Q: A glutamate on one strand of sirohydrochlorin cobaltochelatase, from Pseudomonadota, sits against the CDR2 loop of a nanobody. Both chains are numbered sequentially, with no antibody scheme.

The target: MQKRGLGIVLLAHGSRDIRWRAPVEAVARRVADRDASVEVRCAYLELSQPDLKTAVADLVAGGAQAVRIMPLFLGMGKHLREDLPRLLEEVRALHPQVPVELTPSVGEEPEVLELLARLALGS

The starting binder: QVQLVETGGGLVQPGGSLRLSCAASGFTFSLYQMGWARQVPGKGLEWVSYISLLGRTYYQSSVKGRFTISRDNAKSTVYLQMNSLKPEDTAVYYCARGGEFATGPYDVSGFAYWGQGTQVTVSS

A model of the two together, with the target as the first chain:
Amino acid sequence: MQKRGLGIVLLAHGSRDIRWRAPVEAVARRVADRDASVEVRCAYLELSQPDLKTAVADLVAGGAQAVRIMPLFLGMGKHLREDLPRLLEEVRALHPQVPVELTPSVGEEPEVLELLARLALGS
Amino acid sequence: QVQLVETGGGLVQPGGSLRLSCAASGFTFSLYQMGWARQVPGKGLEWVSYISLLGRTYYQSSVKGRFTISRDNAKSTVYLQMNSLKPEDTAVYYCARGGEFATGPYDVSGFAYWGQGTQVTVSS
């Protein structure tokens, strides 16, 4: 799959503390720096704007031909495991002409787990 | 009505190569994540590789660098190129469709609708 027309949503939990967004936005800037052809949005499940539906709608309105959603969660509780698939179905229903995929959360990525282990050890 | 048919298995010497194919029908192939799992004698079922609907690829650590998953949406086919084969790769290899929801690719719990499997035997 070529990356032209790819939109990326970094999906995180929200917070009333506006400073919470800084790490999510830093990841977004790093993605944009690595590939200027990709449009990136930050989105939040609660307490912050924009939500996932709004972020995907913005990307599609801007011409995205595919959307990749990357959840920035270390862990996913039972409610989130049930709610996120439902939310994905709703997003897909709103944009049937655009493929939308959900990647594993960062907590499921072996490379992330290895990095975190090295950091914990001070390596 | 969902059908997944694997081909390309066989007997090969260590260090050899095989390419597995999985022809899919009965669903809109391009909308689903696809994967390979294997049944190793004495070890149960384990995932091998996974490809997202947008083409991002994932590999079990024991096969990374040796196996390459790919897909051809126009032909509704997923492939597994297996190089540098080892005796421990001997298994029945199954093609599977990922679930309708995005689930992690790092175990078989997210796979559904399995093919009949194709035997790969790596032996001197």

What does that glutamate touch?

A: Target Glu101 meets binder Ser52, Leu53 and Leu54. Every structure and binding outcome here is computed rather than measured. Each variant is compared with the parent, the best design so far.

Q: Take L54V/A102L/P105V. Binder Leu54 touches target Met1, Ala66 and Glu101, Pro105 touches target Pro104, and Ala102 has no steady partner. Is it true that variant and parent bind about equally?

A: False; predicted binding is far worse, with no reliable pose. Valine may be too short at 54 or loosen CDR3 at 105, but the effects cannot be separated.

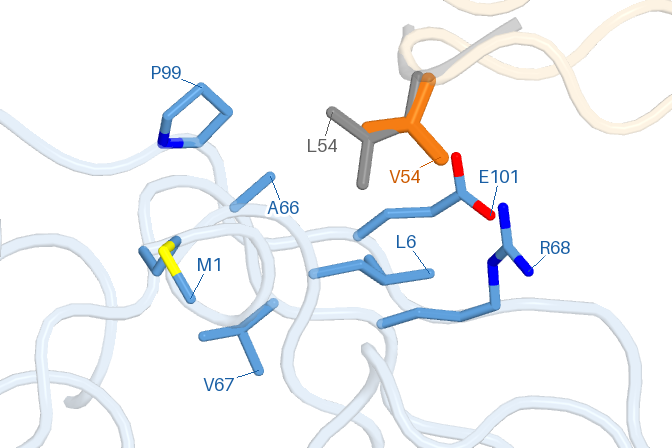
L54V near target Met1, Ala66 and Glu101, with the old side chain gray, the new orange and target residues blue. Dashes in these pictures mark polar contacts in a single prediction; the text goes by what most predictions agree on, which may be fewer bonds.

Q: Binder Tyr58 rests on target Pro104, and Phe101 on target Pro85. True or false: Y58I/F101L/A102D costs binding?

A: True, predicted binding falls, and the placement becomes uncertain. Losing aromatic surface or adding a carboxylate near an acidic site could be responsible.

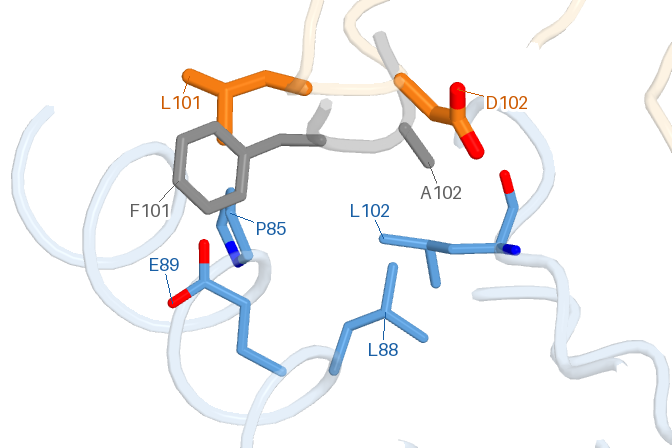
F101L/A102D near target Pro85, Glu89 and Leu102.

Q: L54I/Y106M changes Leu54 along with binder Tyr106, which touches target Glu108 and Pro110 and hydrogen-bonds to Glu109. Which way does affinity move?

A: Sharply downward in the prediction, leaving no dependable contacts to read. Methionine lacks tyrosine's ring and hydroxyl, and isoleucine's branching may fit poorly.

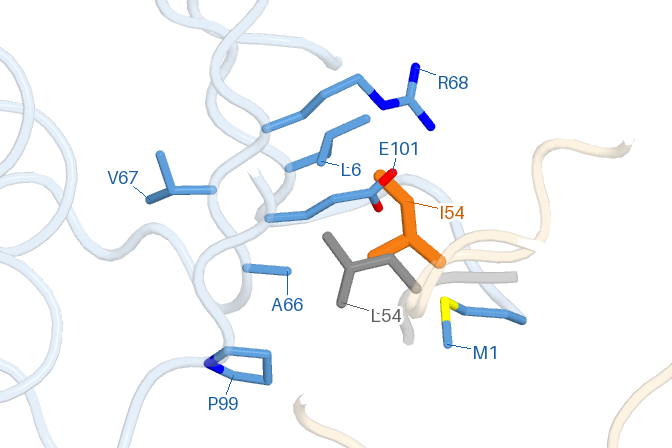
L54I near target Ala66, Arg68 and Glu101.

Q: R56Y/Y106V replaces that same tyrosine and binder Arg56, which forms a salt bridge with target Glu109. Should it go into affinity maturation?

A: No; it seems to undermine predicted binding severely. No clear pose emerges, perhaps because both partners of Glu109 are replaced.

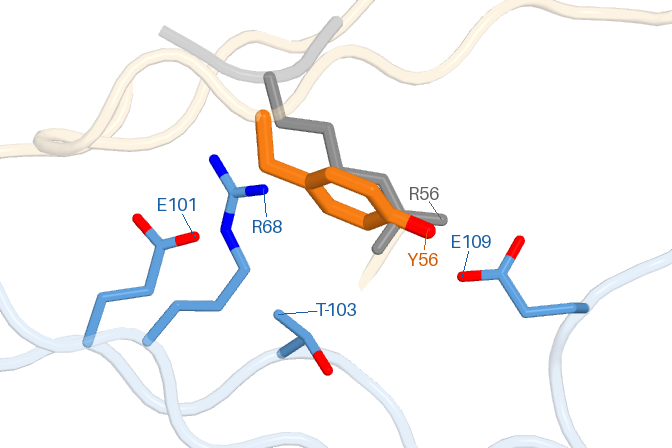
R56Y near target Thr103 and Glu109.

Q: In L31F/F101Y, binder Leu31 has no regular contact, while Phe101 lies on target Pro85. I claim binding stays about equal. True?

A: False; the variant is predicted to bind worse, in an unresolved orientation. An added hydroxyl may suit that nonpolar contact poorly, though L31F could also contribute.

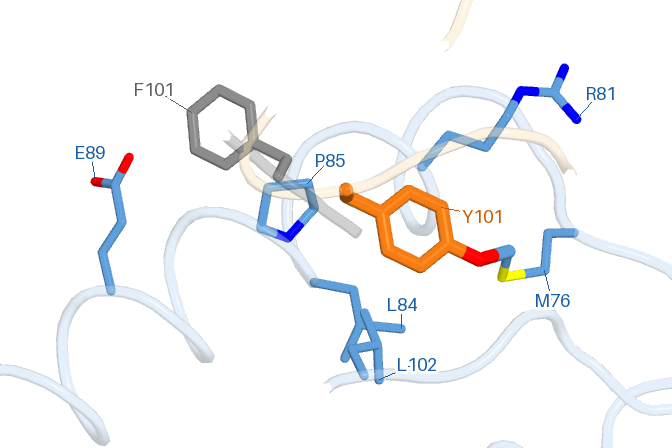
F101Y near target Pro85 and Glu89.

Q: Binder Ala102 has no stable contact, and Gly104 only grazes target Pro104 and Glu108. Would A102Y/G104Y cost binding?

A: No, it gains predicted binding and becomes the parent. Binder Tyr102 packs against target Leu102 and Pro104 and hydrogen-bonds to Glu108, while binder Tyr104 lies against Glu108. The rings probably cover surface that the small residues leave open, though neither earns the credit alone.

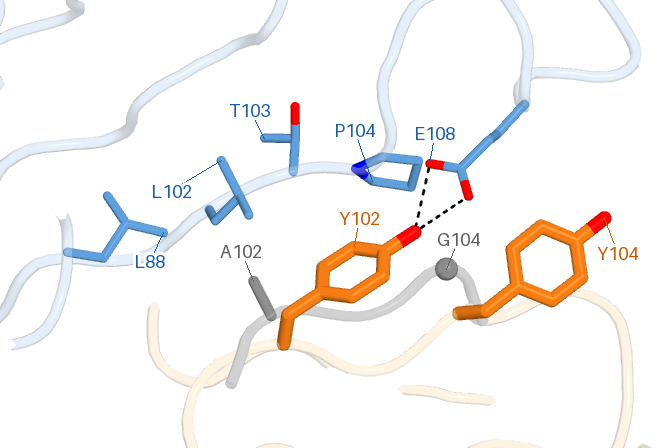
A102Y/G104Y near target Leu102, Pro104 and Glu108.

Q: In this parent, Phe101 touches target Leu88 and Arg92, Gln33 brushes target Leu102, and Gly55 has no steady partner. Where does Q33G/G55K/F101L move affinity?

A: Upward, by prediction, so all three substitutions carry forward. Binder Leu101 sits on target Pro85 and Glu89, while Gly33 and Lys55 make no lasting contact. Binder Leu54 gains a backbone hydrogen bond to target Arg68 and loses contact with Pro99, and binder Tyr102 loses its bond to Glu108. The interface may settle better overall, but the contacts single out no cause.

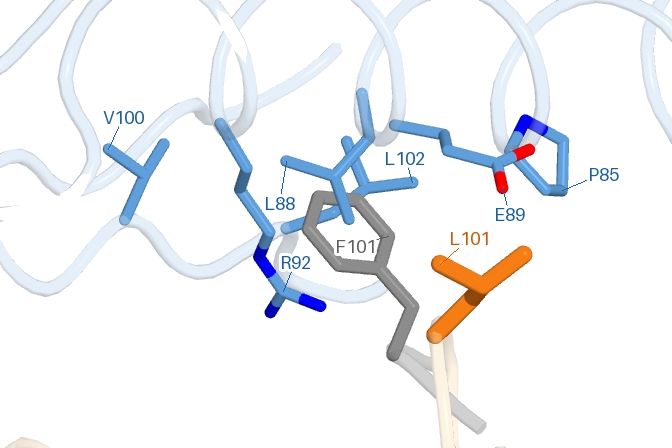
F101L near target Pro85, Leu88, Glu89 and Arg92.

Q: Binder Tyr104 leans on target Glu108, and Tyr106 on Glu109 and Pro110, with a hydrogen bond to Glu109. Does Y104S/Y106G belong in affinity maturation?

A: No; modelled binding is far weaker. Ser104 hydrogen-bonds to Glu108, but Gly106 holds nothing, and binder Leu101 leaves target Glu89. Binder Arg56 picks up target Thr103 and Tyr58 engages Glu109, apparently too little to make up for the missing rings.

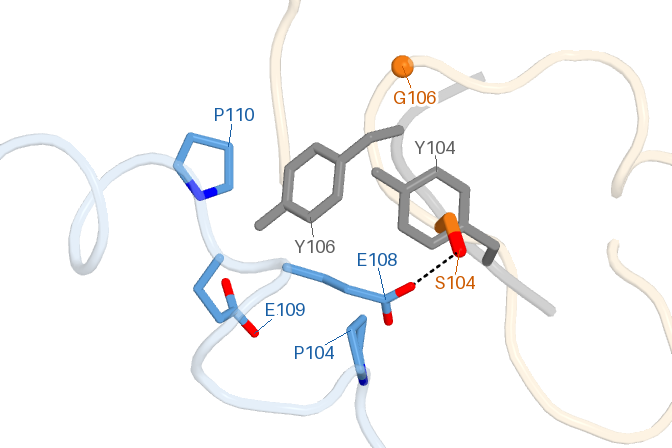
Y104S/Y106G near target Glu108, Glu109 and Pro110.

Q: Binder Ser52 hydrogen-bonds to target Glu101, and binder Glu100 has a backbone hydrogen bond with target Arg92. True or false: S52A/E100F binds about as well as the parent?

A: False; it is predicted to bind far worse. Phe100 keeps the backbone bond, but Ala52 hardly reaches Glu101. Binder Leu54 loses its bond to Arg68, although Tyr102 regains its bond to Glu108. The missing serine hydroxyl is a plausible cause, with E100F not excluded.

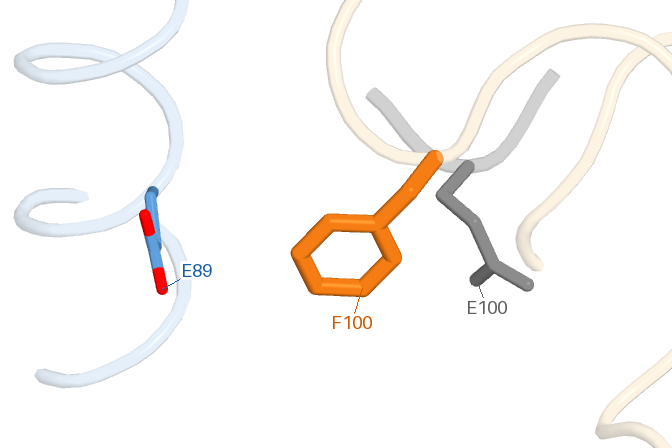
E100F near target Glu89.

Q: Binder Leu53 touches target Glu101, and Tyr58 target Pro104. Leu54 nestles against target Ala66, Arg68 and Glu101, with backbone bonds to the latter two. Would L53H/L54A/Y58S cost binding?

A: Yes, the predicted loss is large, and no trustworthy pose remains. Alanine and serine probably remove much of CDR2's packing surface.

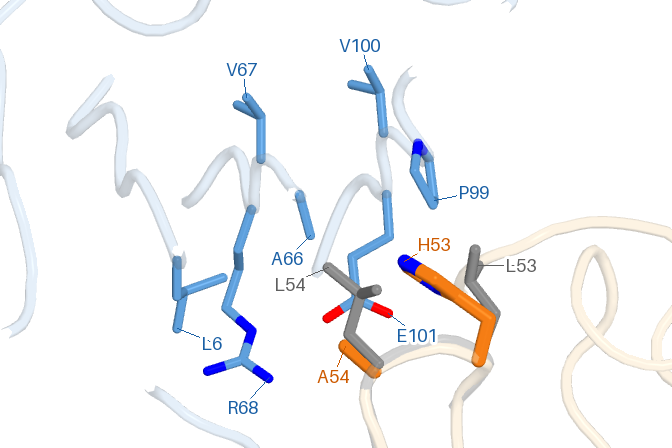
L53H/L54A overlaid on the parent's pose, near target Ala66, Arg68 and Glu101.

Q: L53R/L54V/E100Y replaces the same leucines and the binder glutamate bonded to target Arg92. Which direction does affinity take?

A: Steeply downward, as computed. Arginine might seem a match for target Glu101, but there is no settled pose to support that pairing. Disturbed leucine packing is one possible explanation.

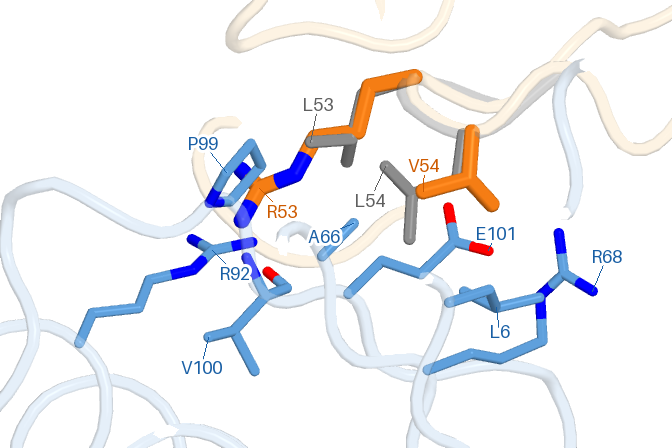
L53R/L54V overlaid on the parent's pose, near target Ala66, Arg68 and Glu101.

Q: Binder Leu54 lies by target Arg68, Lys55 has no fixed partner, and Tyr106 bonds to target Glu109. Is L54E/K55L/Y106K worth taking into maturation?

A: No; expected binding drops greatly, and the binder has no clear placement. The new charges look complementary, but may not replace the close fit of leucine and tyrosine.

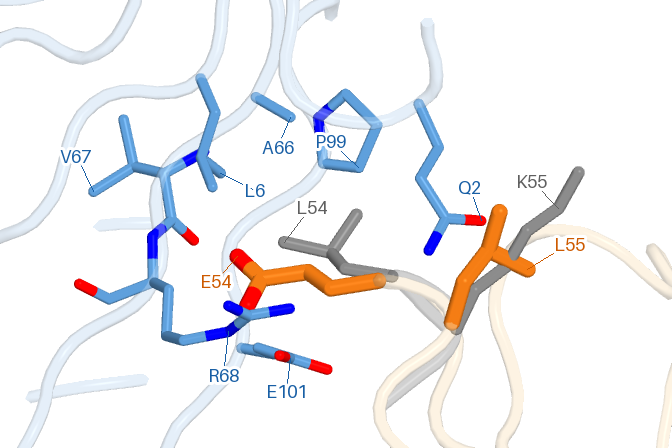
L54E/K55L overlaid on the parent's pose, near target Ala66, Arg68 and Glu101.

Q: L54K/K55S/Y106W alters those same positions and contacts, keeping a ring at 106. Suppose I claim it matches the parent?

A: False; modelled binding is far worse and the geometry uncertain. Lysine may sit badly beside target Arg68, and tryptophan is bulkier than tyrosine and lacks its hydroxyl.

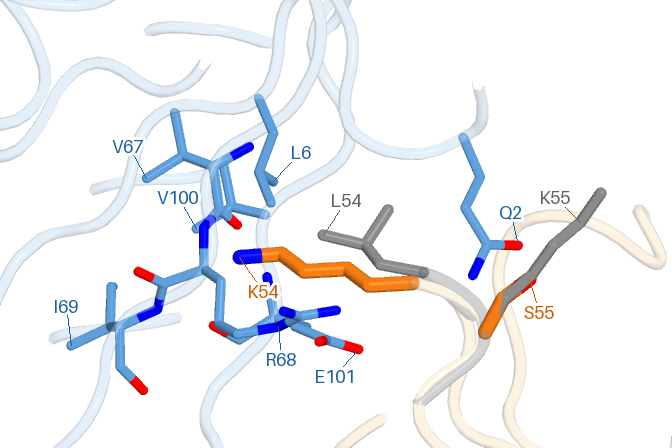
L54K/K55S overlaid on the parent's pose, near target Val67, Arg68 and Glu101.

Q: Binder Leu101 covers target Pro85 and Glu89, Tyr102 covers target Leu102 and Pro104, and Tyr106 meets target Glu109 and Pro110. True or false: L101Y/Y102M/Y106K loses binding?

A: True, the predicted loss is heavy, with no convincing arrangement. Removing two packed rings likely matters, and tyrosine at 101 may add to the cost.

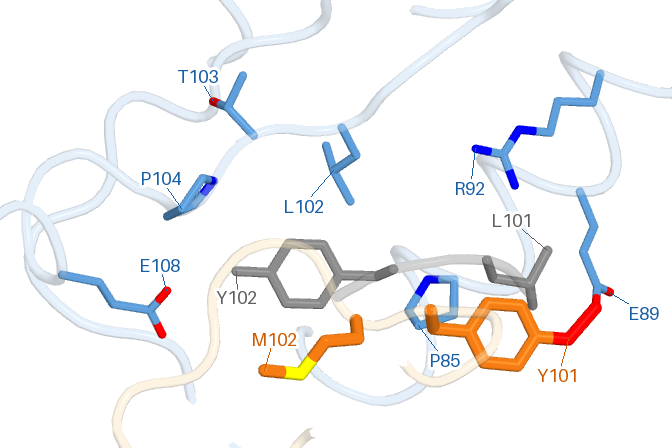
L101Y/Y102M near target Pro85, Glu89, Leu102 and Pro104.

Q: L54R/K55T changes the binder leucine against target Ala66, Arg68 and Glu101, plus its unengaged neighbor. Where does affinity go?

A: Far downward in the prediction, without a reliable pose. Since Lys55 has no steady contact, suspicion falls on losing Leu54, though position 55 could influence loop shape.

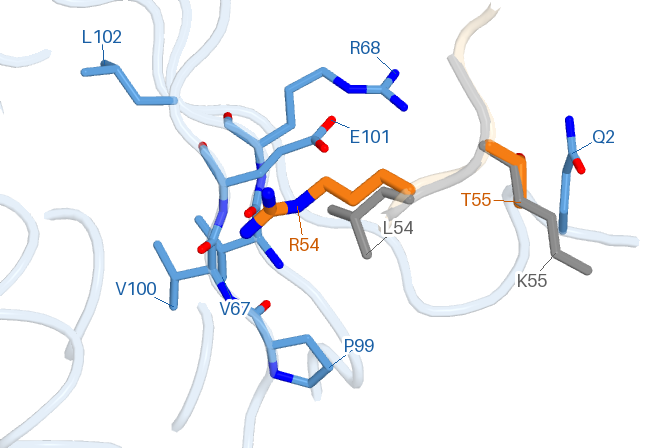
L54R/K55T overlaid on the parent's pose, near target Arg68, Pro99 and Glu101.

Q: L53N/L54N replaces both binder leucines beside target Glu101. Should it enter affinity maturation?

A: No; computed binding is much weaker, and the docking is unresolved. Asparagine is near leucine in size but polar, which suggests that this patch favors nonpolar packing despite its charges.

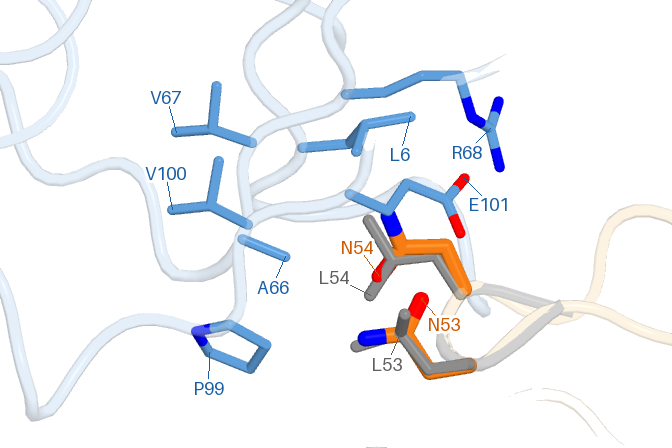
L53N/L54N overlaid on the parent's pose, near target Ala66, Arg68 and Glu101.

Q: Which design ranks highest overall?

A: The one carrying Q33G/G55K/F101L/A102Y/G104Y. It is predicted to bind far better than the start, with moderate confidence in its interface.

Its sequence: QVQLVETGGGLVQPGGSLRLSCAASGFTFSLYGMGWARQVPGKGLEWVSYISLLKRTYYQSSVKGRFTISRDNAKSTVYLQMNSLKPEDTAVYYCARGGELYTYPYDVSGFAYWGQGTQVTVSS

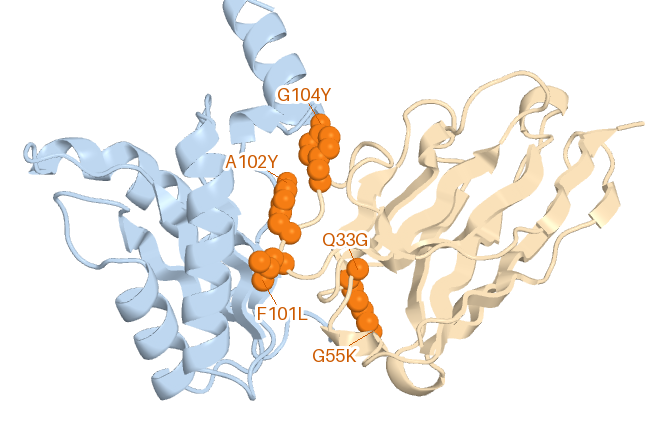
The whole final complex, with the target pale blue, the binder pale orange and side chains that differ from the start as orange spheres.

Q: What does this target want from a binder?

A: In CDR2, the predictions favor a small hydrogen-bond donor, Ser52, for target Glu101, and leucines at 53 and 54 for the strand surface formed by Ala66, Arg68 and Glu101. Binder Arg56 supplies a positive charge for target Glu109, and Tyr58 a ring for target Pro104.

In CDR3, they favor a nonpolar residue such as leucine at 101, against target Pro85 and Glu89, and tyrosines at 102, 104 and 106, spread over target Leu102, Pro104 and Glu108 through Pro110. Binder Pro105 adds packing, and position 100 a backbone bond with target Arg92.

They disfavor variants that shrink those tyrosines, remove the Ser52 hydroxyl, or replace Leu54 or Tyr106, even with similar residues or seemingly complementary charges. Because the substitutions all come in groups, each single-position preference remains an inference.